Client: Which surface of the target does this nanobody cover? The target is a bacterial Immunity protein 63 domain-containing protein, possibly just one domain of it.

Target sequence: MARKIDAPIEFLPAIGRSPYDAEPHVEIRNGELFYVVVERGKEIRRDKAVDLDDLLYLIFKTITFDMACRYLIRLGTDSTDQRSIIFSKQEELLGILNEEWKLLVQVEHAEV

Starting nanobody: EVQLVESGGGLVQAGGSLRLSCVASGIKFSDARAAWYRQPPGNERDWVATIRILTTNYADSVKGRFTVSRDNAKNTLYLQMNSLEPEDTATYYCWDQNRDIWGQGTLVTVSS

Co-folded model of the target and the binder:
Amino acid sequence: MARKIDAPIEFLPAIGRSPYDAEPHVEIRNGELFYVVVERGKEIRRDKAVDLDDLLYLIFKTITFDMACRYLIRLGTDSTDQRSIIFSKQEELLGILNEEWKLLVQVEHAEV
Amino acid sequence: EVQLVESGGGLVQAGGSLRLSCVASGIKFSDARAAWYRQPPGNERDWVATIRILTTNYADSVKGRFTVSRDNAKNTLYLQMNSLEPEDTATYYCWDQNRDIWGQGTLVTVSS
Repeated sequence: MARKIDAPIEFLPAIGRSPYDAEPHVEIRNGELFYVVVERGKEIRRDKAVDLDDLLYLIFKTITFDMACRYLIRLGTDSTDQRSIIFSKQEELLGILNEEWKLLVQVEHAEV
Repeated sequence: EVQLVESGGGLVQAGGSLRLSCVASGIKFSDARAAWYRQPPGNERDWVATIRILTTNYADSVKGRFTVSRDNAKNTLYLQMNSLEPEDTATYYCWDQNRDIWGQGTLVTVSS
């Protein structure tokens, strides 16, 4: 998955709790899957995934957003359309991995 | 405010059928990641089915008997339950997974 889009290894979530509290991580509890975001030692979000595909969507949605932000910075554009550039790039990257993931994130972008 | 309201539950004989409805208000339900869960009496909530944009998926215990669908014009998610068994007795909940919003539930009782 990550190699298909050249995702940096530092974007991959840790298994279990993050030692430095600013990174997303994955928890597995008795067959239940969670994508957990911790900031400054405080859990701010916990997303339950119904299966592995759903967990991978949550993981790669975050990875591809960060990659899209880096893509925007590399472009060096002064465009006021920065959100659109980020969203379009994220959709492209997710679409390389999974067509349904692209469609799912497009729904979320339309609601922003 | 977004609200989900389930309906269609009731008492049914084993081998019978019911169709549950989940009506969303305050949002369009049509593109959300959505699911059905159920909570048998005295037990934890169990996953039943998911519906996405391109795919649907079911718990092994209900495959071939239950069908999830939606009607975008009515902003409604459905669960068609056929060949009901007493172990299907539970309170059934719909879940808007993207917004993490649950309905209040509708009780299904299957008598032997």

Consultant: It covers a largely acidic patch: a helix bearing Asp54, a strand and loop bearing Lys48 and Val50, and a helix where Leu103, Leu104 and Val107 lie between Glu100 and Glu111. Numbering runs sequentially along each chain, without an antibody scheme. All structures are computed, and every effect comes from comparing predicted interfaces rather than from measurement.

Client: What does D31M/I53R/R99L do to the nanobody?

Consultant: It is predicted to destabilize the complex severely, so the start remains the working design. In the binder, Asp31 of CDR1 rests on target Val107, Ile53 of CDR2 on Leu103 and Leu104, and Arg99 of CDR3 pairs with Glu111. The candidate has no reliable pose, but putting a charge against leucines and removing a salt bridge are both plausible costs.

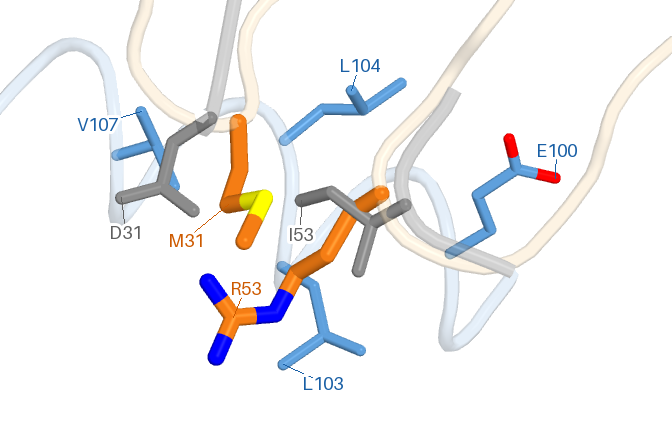
I53R and D31M near Glu100, Leu103, Leu104 and Val107, with old side chains gray, new ones orange and target residues blue. Throughout, dashed lines are the polar contacts of just the one model drawn; the text counts only contacts that most of the models share.

Client: And K28R/D31F, in CDR1?

Consultant: That ranks better and becomes the working design. Binder Lys28 has no stable contact, whereas Arg28 lies against target Glu111 and hydrogen-bonds to the Val112 backbone. Binder Ser30 gains a backbone hydrogen bond with Glu111, while Phe31 gives up the contact with Val107. The added anchoring may help, as may removing an acid near an acidic surface, but the substitutions cannot be credited separately.

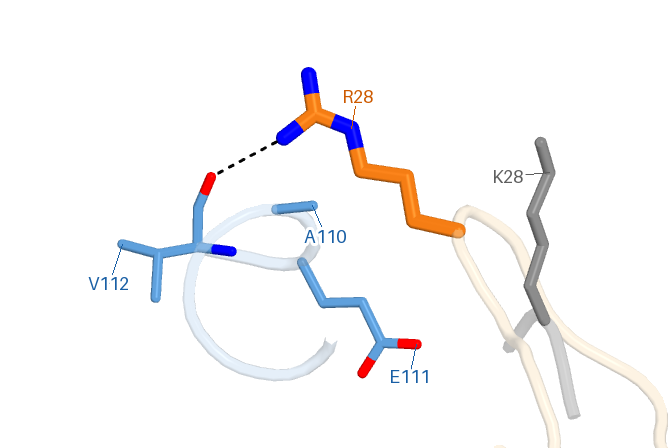
K28R near target Ala110, Glu111 and Val112, with the old binder laid onto the new pose.

Client: What about R33E/R52L/I53L?

Consultant: Binding is predicted to weaken drastically, and no dependable pose emerges. Binder Arg33 and Arg52 both form salt bridges with target Asp54. Reversing one charge and erasing the other probably leaves that acid repelled rather than paired.

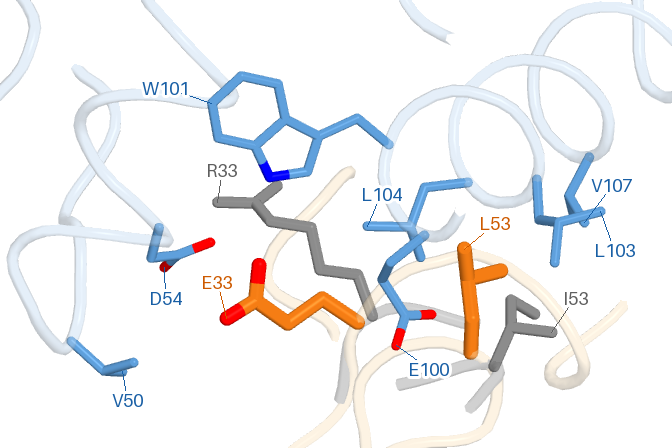
I53L and R33E laid onto the earlier pose, near target Asp54, Glu100, Leu103 and Leu104.

Client: How does F29N/T55H/D100Q fare?

Consultant: The set is predicted to be beneficial and carries forward. Binder Asp100, in CDR3, has no lasting contact, but Gln100 rests on target Asp47 and hydrogen-bonds to the Lys48 backbone. A neutral amide plausibly suits that acidic neighbor better. Binder His55 keeps threonine's hydrogen bonds to target Glu100, and Asn29 loses only a glancing touch on Glu111. The recently gained hydrogen bonds of binder Arg28 and Ser30 disappear, so the gain apparently does not need them.

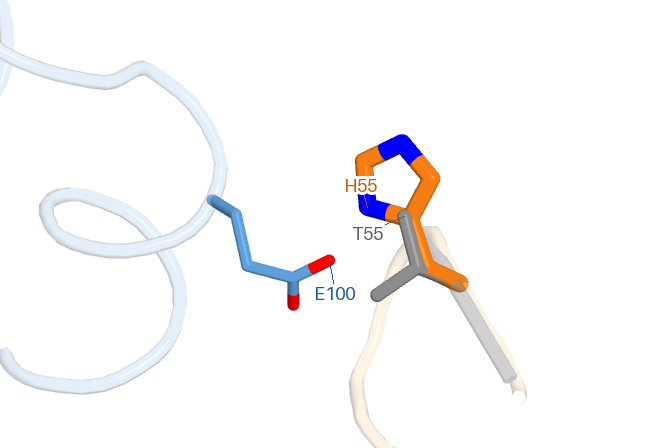
T55H beside target Glu100.

Client: Suppose we add I53R/Q100H?

Consultant: It ranks far worse, with no trustworthy placement. Binder Ile53 gives up its nonpolar fit on the target leucines, and Gln100 its amide beside Lys48. Either loss could be responsible.

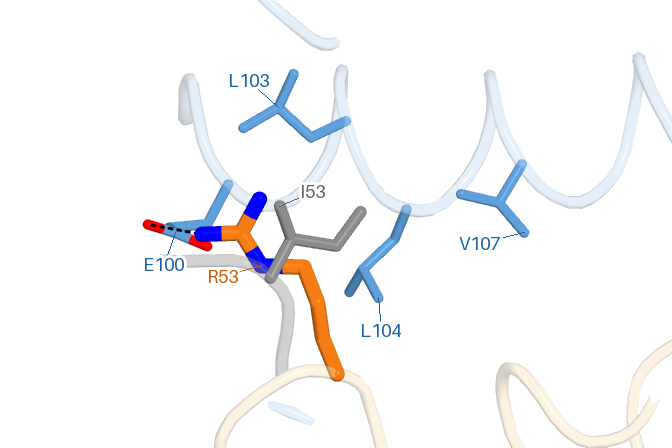
I53R near target Glu100, Leu103, Leu104 and Val107.

Client: And L54F alone?

Consultant: It is predicted to weaken binding, so leucine stays. Binder Phe54 touches target Glu99, Glu100 and Leu103 just as Leu54 does. However, binder Arg52 loses its packing on Glu100 and Leu104, and His55 its backbone hydrogen bond to Glu100. The larger ring may unsettle its CDR2 neighbors.

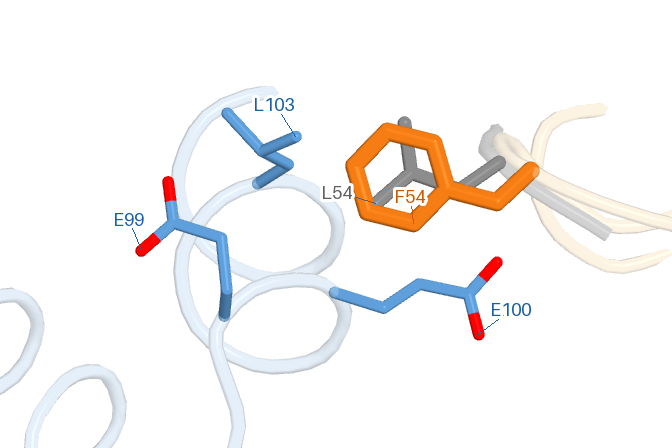
L54F against target Glu99, Glu100 and Leu103.

Client: What happens with R52F/I53R?

Consultant: The complex is predicted to be greatly destabilized, and its geometry is uncertain. Binder Phe52 cannot replace arginine's salt bridge to target Asp54. Moving the charge to position 53 presumably does not compensate, because that position faces leucines.

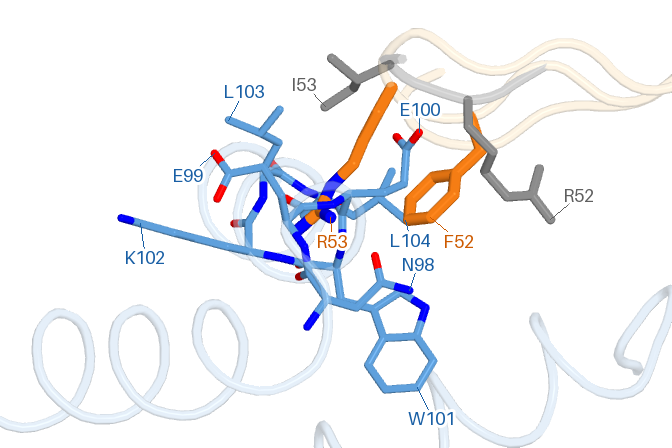
I53R and R52F laid onto the earlier pose, near target Glu100, Leu103 and Leu104.

Client: What about Q97S, in CDR3?

Consultant: It is predicted to strengthen binding and joins the working design. Binder Gln97 hydrogen-bonds to target Asp54, while Ser97 merely grazes Val50 and Asp54. Elsewhere, binder Arg33 gains a salt bridge with Glu108, despite nearing the positive Lys61, and framework Tyr37 gains a hydrogen bond to Lys48. The smaller side chain may let its neighbors settle more favorably.

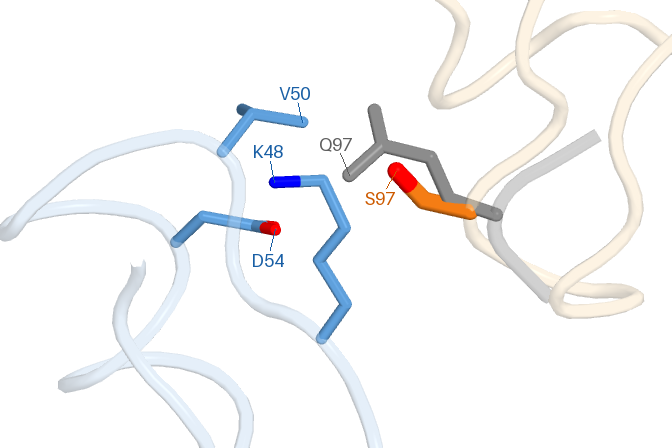
Q97S near target Lys48, Val50 and Asp54.

Client: And A32L/L54I/S97R?

Consultant: That combination ranks much worse. Binder Arg97 does form a salt bridge with target Asp54, and Leu32 adds Leu104 to alanine's contact with Val107. But Ile54 only brushes Glu100, losing leucine's packing and backbone hydrogen bond, and binder Arg33 shifts away from Tyr57 and Glu108. The new contacts seem not to repay that disruption.

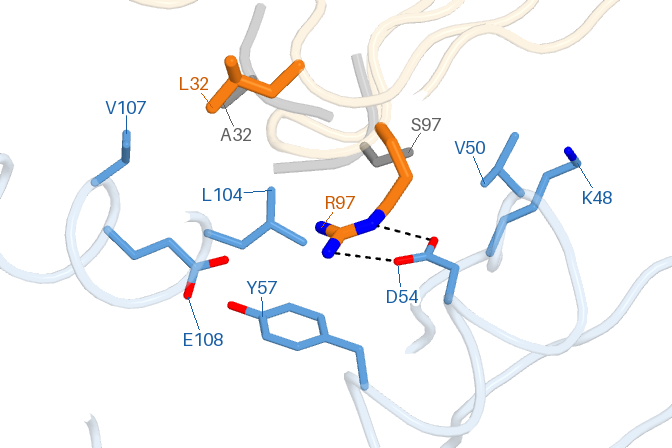
S97R and A32L near target Val50, Asp54, Tyr57, Leu104 and Val107.

Client: How about L54R/S97W/Q100M?

Consultant: The predicted effect is strongly deleterious, with no credible pose. The binder loses Leu54's fit on the target helix and Gln100's polar side chain beside Lys48, while tryptophan may crowd position 97. Their shares cannot be separated.

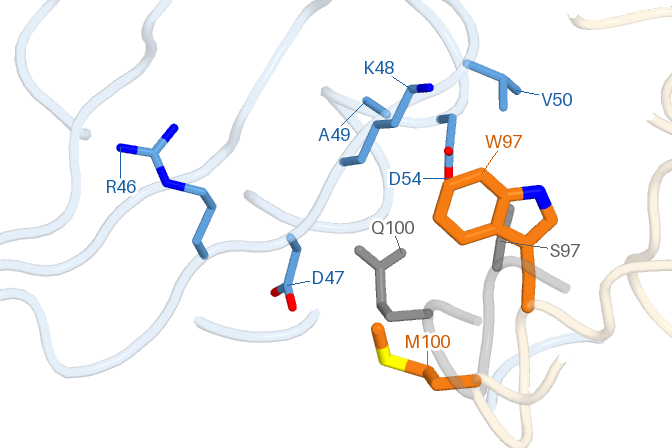
S97W and Q100M near target Asp47, Lys48, Val50 and Asp54.

Client: What of R52H/I53K/L54Y?

Consultant: Predicted binding weakens sharply, and the nanobody cannot be placed with confidence. In the working design, binder Arg52 pairs with target Asp51, Asp53 and Asp54. Histidine is shorter and mostly neutral, so it is probably a poor replacement. The adjoining aliphatic contacts are altered too.

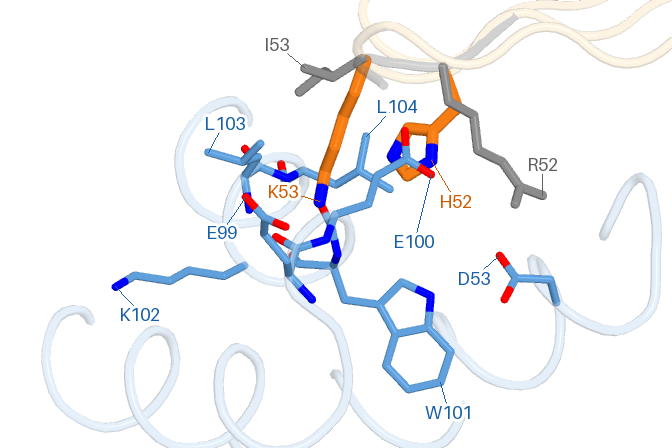
R52H and I53K laid onto the earlier pose, near target Asp53, Glu100, Leu103 and Leu104.

Client: And S97T by itself?

Consultant: It ranks worse, so serine is retained. Binder Thr97 skims target Val50 and Asp54 as serine does, and also Lys48. Binder Arg52 loses its packing on Asp53, and Asn98 on Glu108. With glutamine also ranking below serine, this position seems to have little room to spare.

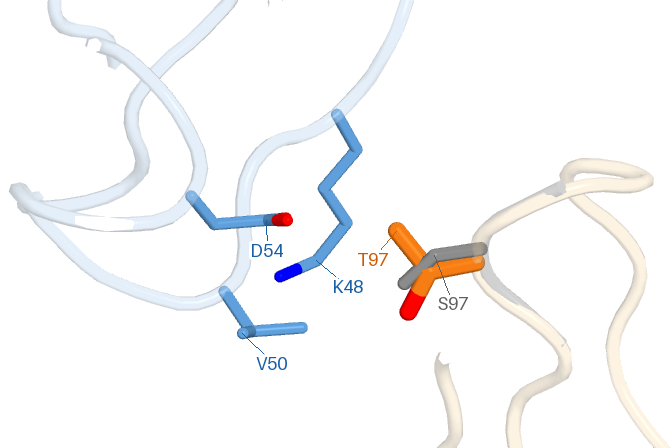
S97T near target Lys48, Val50 and Asp54.

Client: What does I53V/L54W/S97P give?

Consultant: A large predicted destabilization of the complex. Binder Val53 and Trp54 keep their predecessors' contacts with the target helix, and Pro97 touches as lightly as serine. Binder Arg33 loses its salt bridge to Glu108, but Arg99 regains one to Glu111. These contacts do not explain so large a drop.

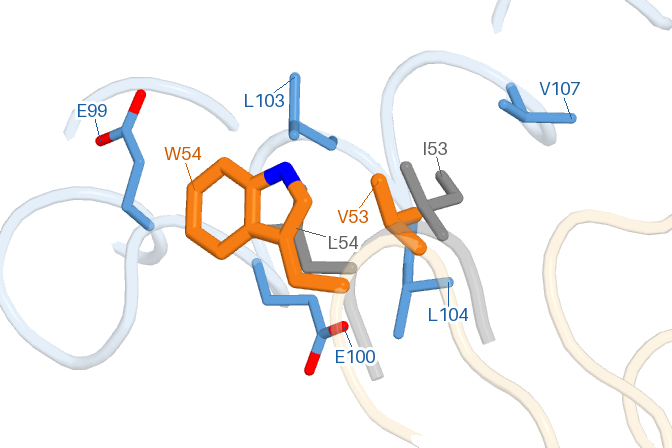
I53V and L54W near target Glu99, Glu100, Leu103 and Leu104.

Client: And A32S/I53S?

Consultant: The pair is predicted to be deleterious. Binder Ser32 still meets target Val107, but Ser53 keeps only Leu103, losing Leu104 and the backbone hydrogen bond to Glu100. Small polar side chains probably cover this hydrophobic patch poorly.

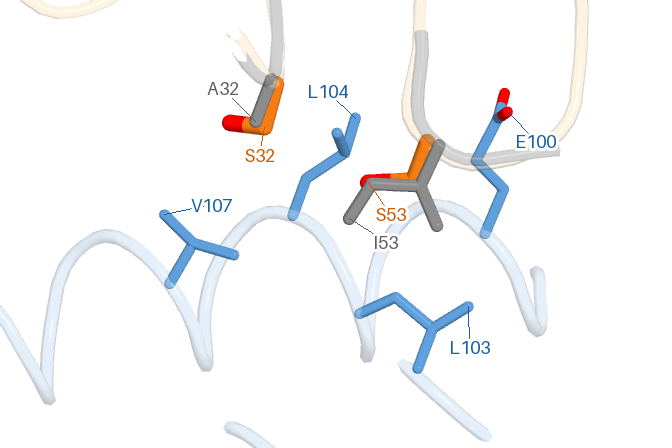
I53S and A32S near target Glu100, Leu103, Leu104 and Val107.

Client: How does I53L/H55S/Q100N compare?

Consultant: It ranks far worse than the working design. Binder Leu53 still lies on the target leucines, but both it and Ser55 lose their hydrogen bonding to Glu100. Binder Asn100 leaves Asp47 and Lys48 and only skims Arg46. The shorter side chains at 55 and 100 may simply fail to reach.

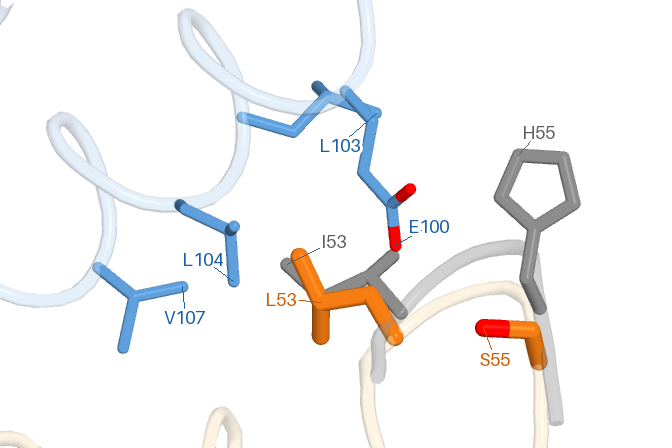
I53L and H55S near target Glu100, Leu103 and Leu104.

Client: What about R33Q/R52Q/I53F?

Consultant: It is predicted to weaken binding greatly, leaving no convincing pose. Glutamines can hydrogen-bond, but cannot reproduce the binder arginines' salt bridges to the target aspartates and Glu108. Lost charge is a likely cause, though the bulk of Phe53 could contribute.

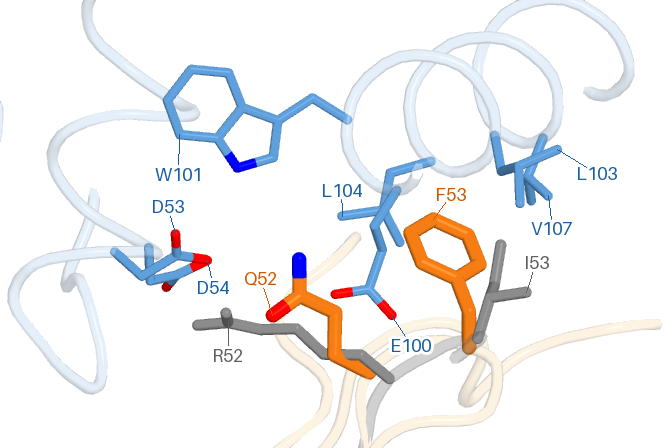
R52Q and I53F laid onto the earlier pose, near target Asp53, Asp54, Leu103 and Leu104.

Client: And R33K/A35Q/N98L?

Consultant: That is predicted to be heavily deleterious. Binder Lys33 pairs with target Asp51, Asp53 and Asp54, but abandons arginine's contacts with Tyr57, Leu104 and Glu108. Gln35 hydrogen-bonds to Asp51 where alanine grazes Val50, and Leu98 adds packing on Leu104, yet binder Tyr37 loses Lys48. Keeping the positive charge appears insufficient when the surrounding fit changes.

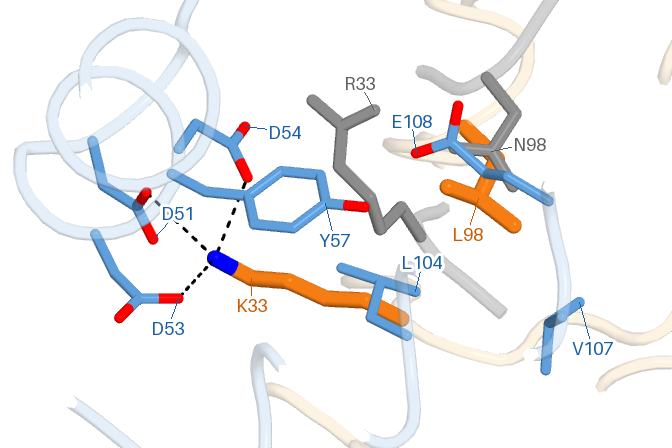
R33K and N98L near target Asp51, Asp53, Asp54, Tyr57, Leu104 and Glu108.

Client: What does I53L/W95M do?

Consultant: It ranks much worse. Binder Leu53 preserves isoleucine's contacts, while Met95 scarcely reaches target Lys48, on which the CDR3 tryptophan rests. Binder Tyr37 also loses its hydrogen bond to Lys48, and Arg33 its bridge to Glu108. The aromatic ring may support this area, but the isoleucine's shape could matter too.

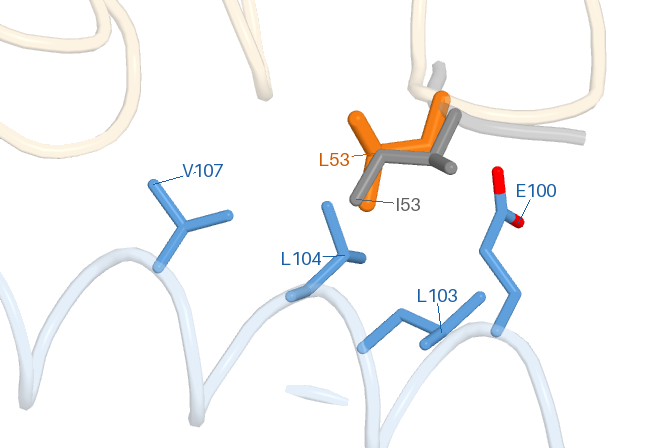
I53L near target Glu100, Leu103, Leu104 and Val107.

Client: Which design comes out best overall?

Consultant: The one carrying K28R/F29N/D31F/T55H/Q97S/D100Q, which ranks far better than the start and has a confidently predicted interface.

Final nanobody: EVQLVESGGGLVQAGGSLRLSCVASGIRNSFARAAWYRQPPGNERDWVATIRILHTNYADSVKGRFTVSRDNAKNTLYLQMNSLEPEDTATYYCWDSNRQIWGQGTLVTVSS

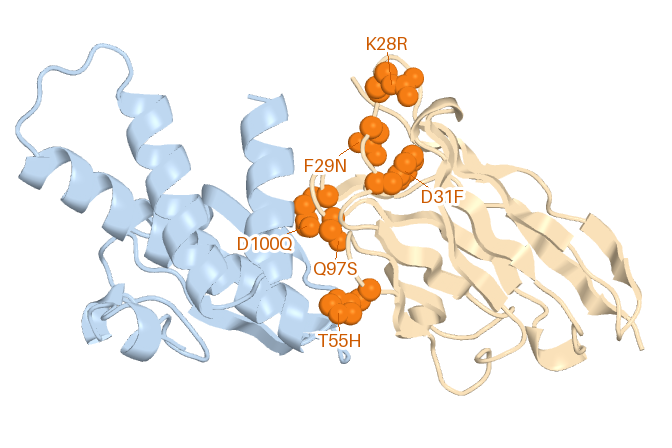
The final complex, with the target pale blue, the binder pale orange and side chains that differ from the start as orange spheres.

Client: So what does this target want from a binder?

Consultant: The predictions favor arginines at binder positions 33 and 52, pairing with the target's aspartate cluster and Glu108. They favor aliphatic Ile53 and Leu54 against the helix bearing Leu103 and Leu104, with the CDR2 backbone and His55 hydrogen-bonding to Glu100. Around target Lys48, they favor binder aromatics Tyr37, Trp95 and Trp102, plus a neutral amide with glutamine's reach at 100. Position 97 does best with a small serine.

They disfavor removing those arginines, putting charge at 53, or adding bulk at 54 or 97. Only the preferences at 54 and 97 rest on single substitutions; the others are inferred from combined changes and modelled contacts.